Editing an antibody against a bacterial Tudor domain protein

A phenylalanine on one of the target's strands lies at the heart of this site, with two arginines and a histidine-bearing loop also facing the antibody. The target is a bacterial hypervirulence associated TUDOR domain-containing protein, and the binder is an antibody Fv. All structures and binding outcomes here are computed predictions, not laboratory measurements.

Target sequence: MTFNKGDQVKWSSHSGEASGRVVRVAHEDGEVSGFQYRATQDDPRYIIEVEGGKHVAHTADALSKA

Starting design: VH: QVQLVQSGAEVKKPGASVKVSCKGSGYTSTNAIDHWVRQAPGQRLEWIGEIDPESRRTYYNQKFKGRVTLTVDISASTAYMELSSLRSEDTAVYYCARNEQLEDSDQPNIVWGQGTLVTVSS VL: DVVMTQSPLSLPVTPGEPASISCRSSQSLLNSNGKNYLNWYLQKPGQSPQLLIYGASKRLSGVPDRFSGSGSGTDFTLKISRVEAEDVGVYYCMQSPKRPYTFGQGTKVEIK

Predicted starting complex, target first:
């Protein structure tokens, strides 16, 4: 499954469900909000804005449409 | 800040393998990358490799190519490093380090395990 | 590989006096985003490494203000304005975006 800029997405962790909006798709390593994420052309990371304006980076497999 | 707990010291013969575990309290809703680093007696820190728990993608220091395997068990909150074909120069303290994105700060957060001494001797 | 070179390798210091540690990288650590990916770690005797300075100059929360980092590109410095007994250990610089990630040789700081 793939996602586009503007999509509302959700993912889960041991602490519960989180959600946010996709703001871009990264195809190479980079950094968001102090974290150096890993990405490639074949395994991109979706850059997601969460409440408070912080960004996180998740793979498609971690995400679902909200 | 969560402490990482590593498995205990190991004594191995040349040619054997060792698997070191590194357990945390769980992966958060933010990001993490698990790194492995070693330190031979009196030597500098040496990066072994990393694993991204989401994609399971690994990157290895080419010095260890073919001998190291990094894995993760997300449900057990545990990362593993396996090093095969052990030689005496592999005697070192092996550390895991989790670079974990903080929810309330943009500063880095790198949590280290206590280290696991692996001794390789004939 | 990016080679990280520290000097001095041994640094005995009288308590209350300053210390200065140099780190040079064989390639620029200045990323296109304007950040220098250079960290400073302290490994106290018998302990795991702990991060002190990131981004060449930014102090991690909880690190005393007597520690300061500076430099850009290939030349970096860690300074301790007044060395205290708790500051003993081995200091390492490290670069992180260029694989394999590499550390300097370490600088052993001890009280004389």
């Amino acid at each position: 499954m793939t996602f586009n800029k503007g999509d509302q997405v959700k993912w889960s962790s041991h602490s519960g469900e989180a959600s946010g909006r996709v703001v871009r798709v990264a195809h190479e390593d980079g950094e968001v909000s102090g974290f150096q994420y890993r990405a490639t052309q074949d395994d991109p990371r979706y850059i997601i804005e969460v409440e408070g304006g912080k960004h996180v980076a998740h793979t498609a497999d971690a995400l679902s449409k909200a | 800040q969560v402490q990482l707990v590593q498995s205990g010291a190991e004594v191995k013969k040349p040619g054997a393998s060792v698997k070191v575990s590194c357990k945390g309290s769980g992966y958060t809703s933010t990001n993490a990358i698990d790194h492995w680093v070693r330190q031979a007696p009196g030597q500098r820190l040496e990066w072994i490799g990393e694993i991204d728990p989401e994609s399971r993608r690994t990157y290895y220091n080419q010095k260890f190519k073919g001998r190291v395997t990094l894995t993760v068990d997300i449900s057990a909150s545990t990362a593993y490093m396996e090093l095969s074909s052990l030689r005496s120069e592999d005697t070192a303290v092996y550390y895991c380090a989790r670079n974990e994105q903080l929810e309330d700060s943009d500063q880095p957060n790198i949590v280290w395990g206590q280290g696991t001494l692996v001794t390789v001797s004939s | 590989d990016v080679v990280m070179t520290q000097s001095p390798l041994s640094l005995p210091v009288t308590p209350g006096e300053p210390a200065s540690i140099s780190c040079r990288s064989s390639q620029s650590l200045l990323n296109s985003n304007g950040k220098n990916y250079l960290n400073w770690y302290l490994q106290k005797p018998g302990q795991s490494p702990q991060l002190l300075i990131y981004g060449a100059s930014k102090r991690l929360s909880g690190v005393p203000d007597r520690f300061s980092g500076s430099g850009s590109g290939t030349d970096f410095t860690l300074k301790i304005s007044r060395v205290e007994a708790e500051d003993v250990g081995v200091y390492y610089c490290m670069q992180s975006p260029k694989r394999p990630y590499t550390f300097g040789q370490g600088t052993k700081v001890e009280i004389k």

Heavy and light chain residues carry the prefixes H: and L:, and unprefixed residues belong to the target. Numbering runs sequentially along each chain rather than following an antibody scheme.

At the start, H:N31, H:I33, H:N99 and H:Q101 surround the phenylalanine, F35. In CDR-H2, H:E50 pairs with R38, H:D52 and H:E54 with R45, and H:R57 with D43. The light chain reaches D29, E31, Q36 and R38.

The first trial is H:I33Y/H:E100L. The isoleucine in CDR-H1 rests against F35 and R38, while the glutamate in CDR-H3 only grazes F35. The pair ranks better and is carried forward. The tyrosine keeps the old contacts, reaches Y37 and R45, and hydrogen bonds to R45 and the backbone of R38. The leucine still only grazes F35. Either the tyrosine's reach or the removal of a charge near the aromatic ring could be responsible.

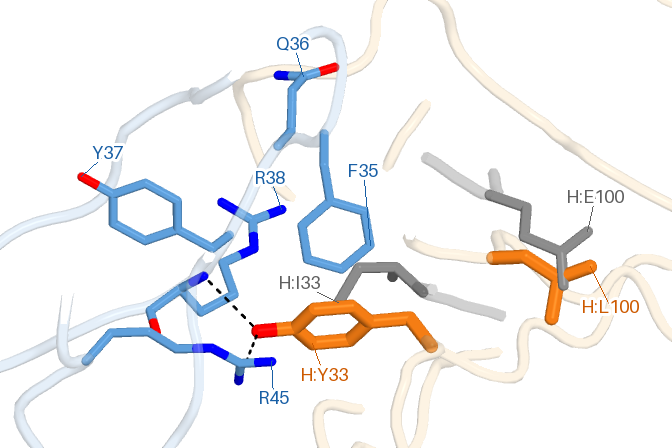
H:I33Y/H:E100L beside F35, Y37, R38 and R45, with old side chains gray, new ones orange and target residues blue. Each close-up shows one of several predicted models, with close polar atoms joined by dashes; the discussion ignores those that don't recur across predictions.

Next comes H:R57G/H:N99F. The arginine forms a salt bridge with D43, and the asparagine in CDR-H3 lies against F35. This ranks far worse than the best design so far and is dropped. Glycine makes no lasting contact, and the new phenylalanine hardly meets F35. The lost charge pair and a poorly fitting ring are both plausible causes.

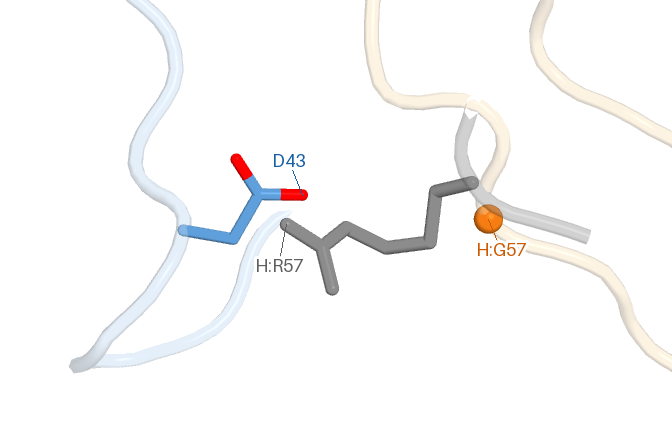
H:R57G shown with target D43.

L:R99L changes a CDR-L3 arginine that presses against R38, putting two positive charges close together. The design ranks better, and the edit stays. Leucine still touches R38, so the likely benefit is relief of repulsion with the packing preserved.

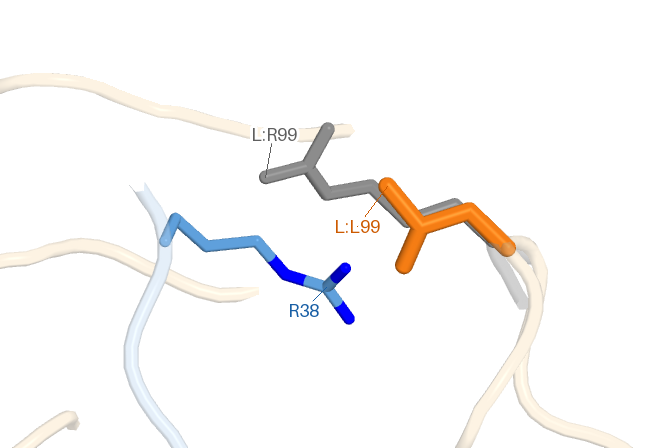
L:R99L next to target R38.

H:Y33I/H:Q107G replaces the tyrosine spanning F35, Y37, R38 and R45, along with a CDR-H3 glutamine that brushes S33 and G34. The ranking is about the same, and neither edit is kept. Isoleucine touches only F35, while H:N99 trades its F35 contact for a hydrogen bond to the G34 backbone. Unless the glycine compensates, the tyrosine's extra contacts are worth less than they look.

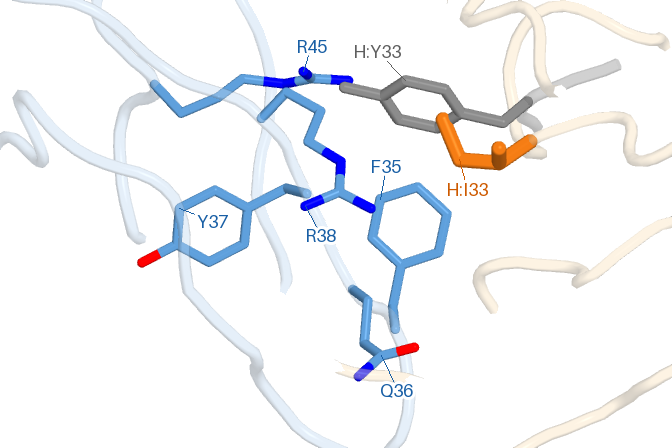
H:Y33I among F35, Y37, R38 and R45.

In H:S105P/L:Y101L, the CDR-H3 serine is only loosely near S33 and K54, whereas the CDR-L3 tyrosine leans on R38 and hydrogen bonds to it. The result ranks worse and is set aside. Proline gains contact with S33 and V56, but leucine scarcely reaches R38, and H:E103 leaves W11 and V50. The cost may come from the lost bond to R38, a reshaped CDR-H3, or both.

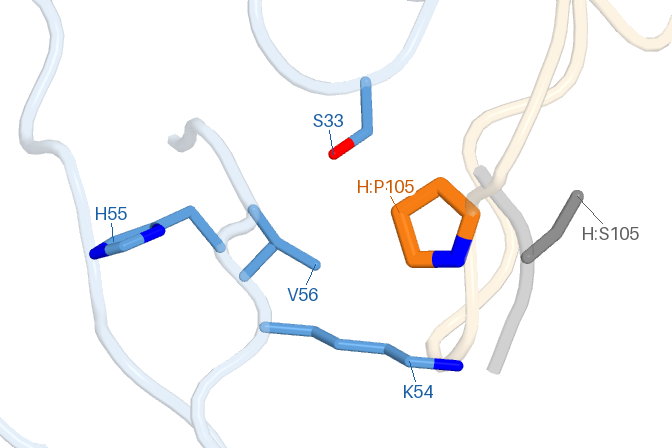
H:S105P with S33, K54 and V56.

H:Q101D/H:Q107E puts two acids into CDR-H3. H:Q101 lies against F35, V56 and A57 and hydrogen bonds to the A57 backbone, while H:Q107 skims S33 and G34. The pair ranks far worse and is discarded. Aspartate retains the backbone bond and the contacts with F35 and V56, and glutamate remains peripheral, so the contacts explain little. A charge may be costly to strip of water beside these hydrophobic residues.

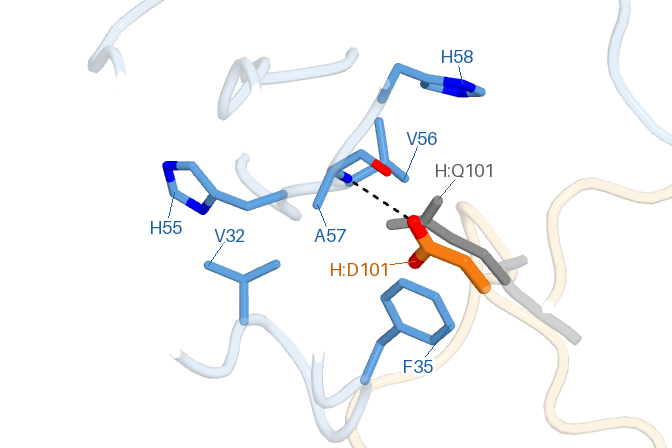
H:Q101D beside F35, V56 and A57.

H:Q107E is then tried alone, at the same glancing contact with S33 and G34. It ranks about level and is not adopted. The glutamate sits as loosely as the glutamine did, which points to H:Q101D as the damaging edit in the previous trial.

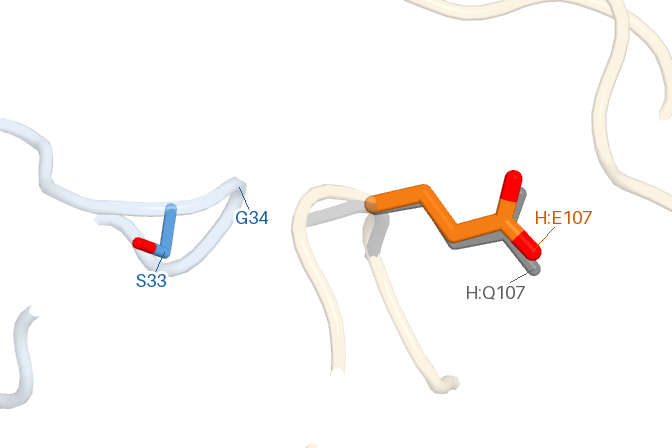
H:Q107E near S33 and G34.

H:Q107I/H:P108N alters that glutamine and the adjacent proline, which lightly touches G34. This design ranks far worse, so both original residues stay. Neither replacement holds a steady contact, and L:Y37 in CDR-L1 comes away from Q36. Such faint original contacts hardly explain the drop. Perhaps the proline sets the loop's shape, or the branched isoleucine distorts it.

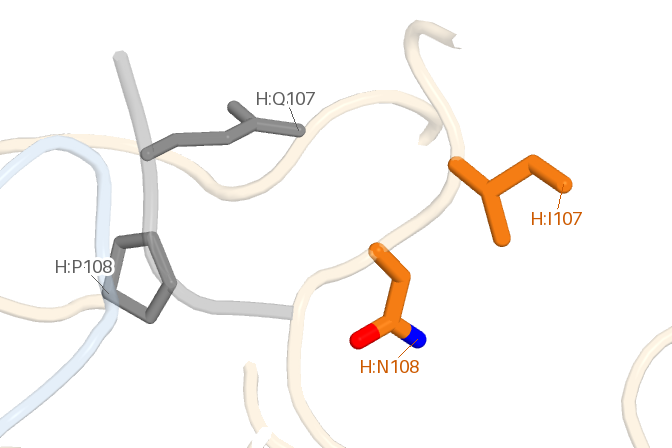
H:Q107I/H:P108N, with the old binder laid onto the new pose and no target residue near enough to draw.

H:E54Y/H:N99L replaces the asparagine on F35 and a well-connected glutamate, which pairs with R45, hydrogen bonds to H58 and T59, and touches A62. It ranks worse and is not kept. Leucine maintains contact with F35, but tyrosine only brushes T59 and D61, and H:Y33 loses its packing against Y37 and R45. Dismantling the glutamate's polar network is the likelier cause, though the leucine may contribute.

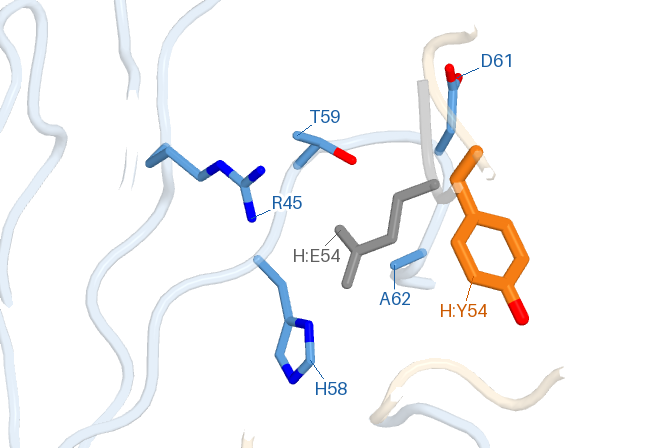
H:E54Y with R45, H58, T59, D61 and A62.

H:P53G/H:L102F changes a CDR-H2 proline with no stable target contact and a CDR-H3 leucine resting on H14. The combination ranks better and becomes the best design so far. Glycine also stays clear of the target, and phenylalanine takes over on H14. In CDR-H1, H:T28 gains hydrogen bonds to the backbone of S13 and H14, and H:S29 settles against S13. An aromatic ring may suit the histidine, or a more flexible CDR-H2 may help the antibody seat itself.

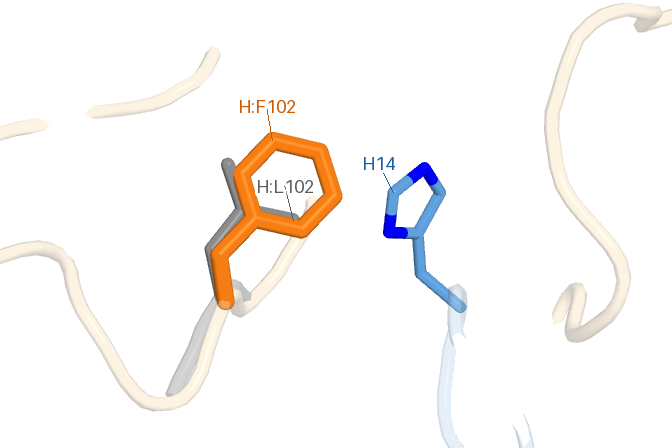
H:L102F against target H14.

H:S29G/H:Q101N shortens the serine on S13 and H14 and the glutamine on F35 and V56. The ranking barely moves, and the edits are left behind. Glycine only grazes S12 and S13, while asparagine preserves the packing and the bond to the A57 backbone. Since asparagine is about the size of aspartate, the earlier trouble here probably came from charge rather than length.

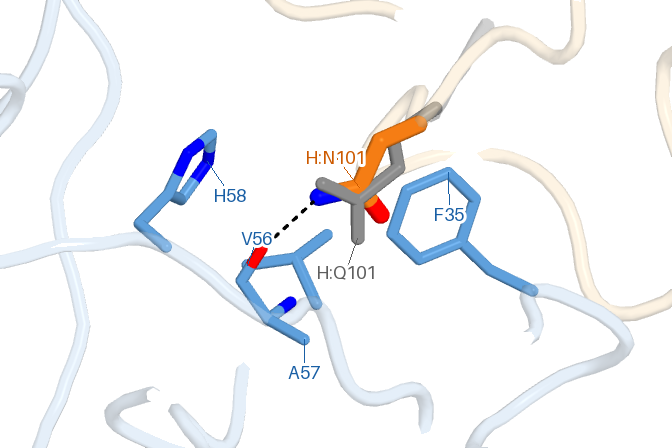
H:Q101N beside F35, V56, A57 and H58.

H:Y33I/H:G53S removes the tyrosine from F35, Y37, R38 and R45 and gives the noncontacting glycine a small side chain. It ranks much the same and is not carried on. Isoleucine again touches only F35, and serine makes no steady contact. New hydrogen bonds from H:R57 to T40 and H:D106 to S33 may offset a loss, or the tyrosine may simply be dispensable.

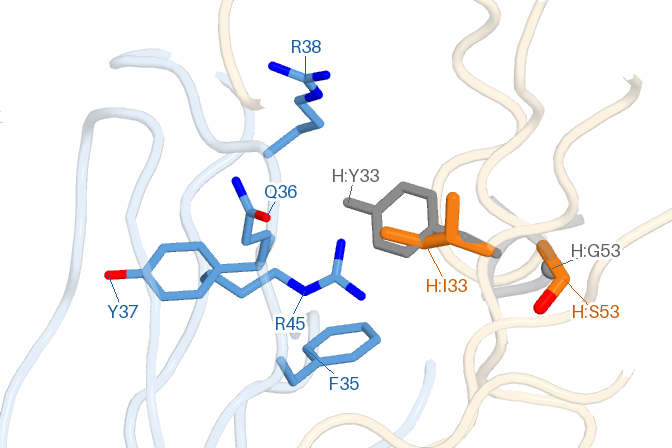
H:Y33I/H:G53S with F35, Y37, R38 and R45.

In H:D52W/H:Q107N, the aspartate has a salt bridge to R45, and the glutamine now shares a backbone hydrogen bond with S33. The variant ranks far worse and is dropped. Both interactions disappear. Tryptophan lies against F35, Y37 and R38, while H:Y33 loses Y37 and CDR-H1 slips from S13. Added bulk probably cannot replace the charge pair, although the asparagine's share is unknown.

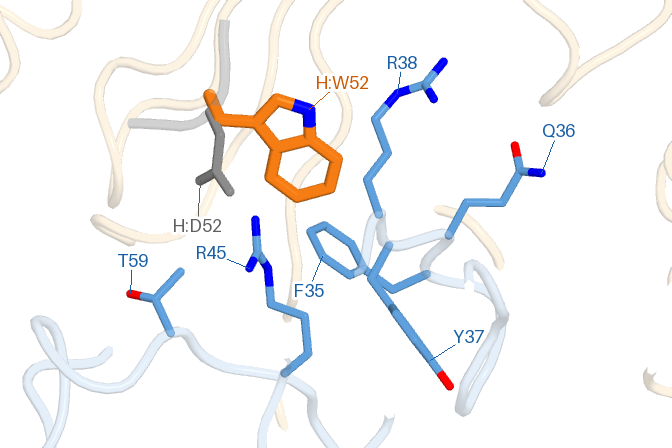
H:D52W among F35, Y37, R38 and R45.

H:Q107E is tried alone on this newer background, where the glutamine's backbone bonds to S33. There is no real change in rank, and glutamine stays. Glutamate keeps the bond, as one would expect of an interaction made by the main chain.

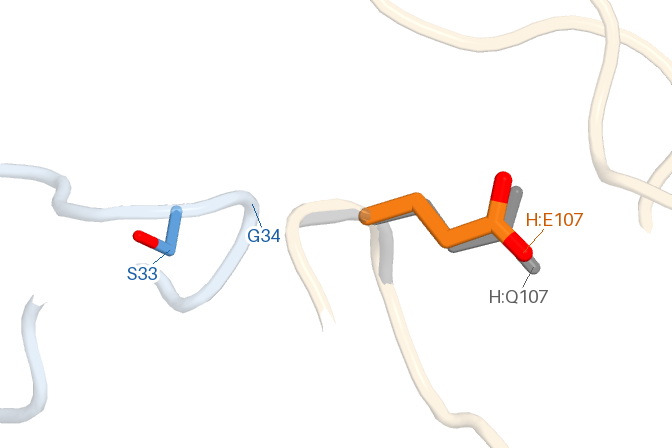
H:Q107E alongside S33 and G34.

H:S29H/H:Y33M edits CDR-H1 at the serine touching S13 and H14 and the tyrosine reaching F35, Y37, R38 and R45. It ranks about even with the best design so far and is not adopted. Histidine shifts onto S12, and methionine touches only F35. Covering F35 seems to be enough at H:33, since tyrosine, isoleucine and methionine all do so.

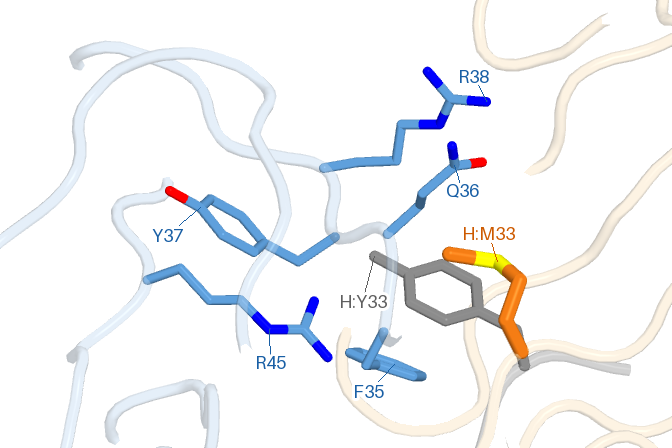
H:Y33M beside F35, Y37, R38 and R45.

The overall best design carries H:I33Y/H:P53G/H:E100L/H:L102F/L:R99L. It ranks far better than the start, and its interface is predicted with confidence.

Final design: VH: QVQLVQSGAEVKKPGASVKVSCKGSGYTSTNAYDHWVRQAPGQRLEWIGEIDGESRRTYYNQKFKGRVTLTVDISASTAYMELSSLRSEDTAVYYCARNLQFEDSDQPNIVWGQGTLVTVSS VL: DVVMTQSPLSLPVTPGEPASISCRSSQSLLNSNGKNYLNWYLQKPGQSPQLLIYGASKRLSGVPDRFSGSGSGTDFTLKISRVEAEDVGVYYCMQSPKLPYTFGQGTKVEIK

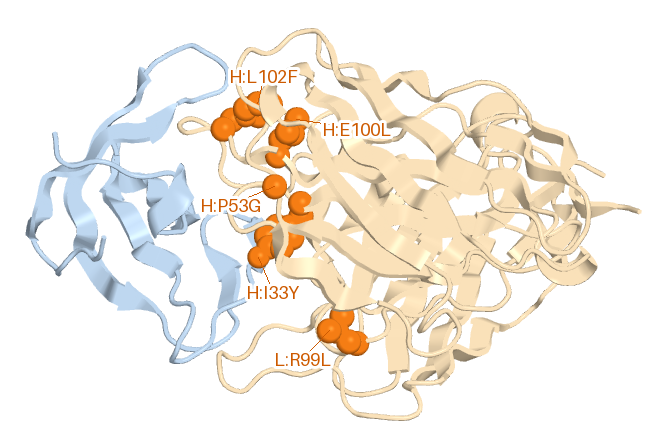
The whole final complex, with the target pale blue, the binder pale orange and side chains that differ from the start as orange spheres.

The predictions favor uncharged side chains around F35 and V56: a hydrophobic or aromatic residue at H:33 and a neutral amide, rather than aspartate, at H:101. Both designs that replace H:N99 with something larger and hydrophobic rank lower, though each also loses a salt bridge. Leucine at H:100, glycine at H:53 and phenylalanine at H:102, against H14, all belong to favorable pairs of edits, without individual proof of their value.

Around the target's charges, the predictions favor complementary partners: acids at H:52 and H:54 for R45, and arginine at H:57 for D43, although this evidence also comes from paired edits. R38 is held by H:E50, which is never varied, and by the hydrogen-bonding L:Y101. The clearest single gain is neutral leucine in place of arginine at L:99, beside R38. H:29 and H:107 tolerate several replacements, while H:P108 is safer retained. The things to avoid are positive charge next to R38, an acid pressed against F35 and V56, and bulky aromatics in place of the acids that hold R45.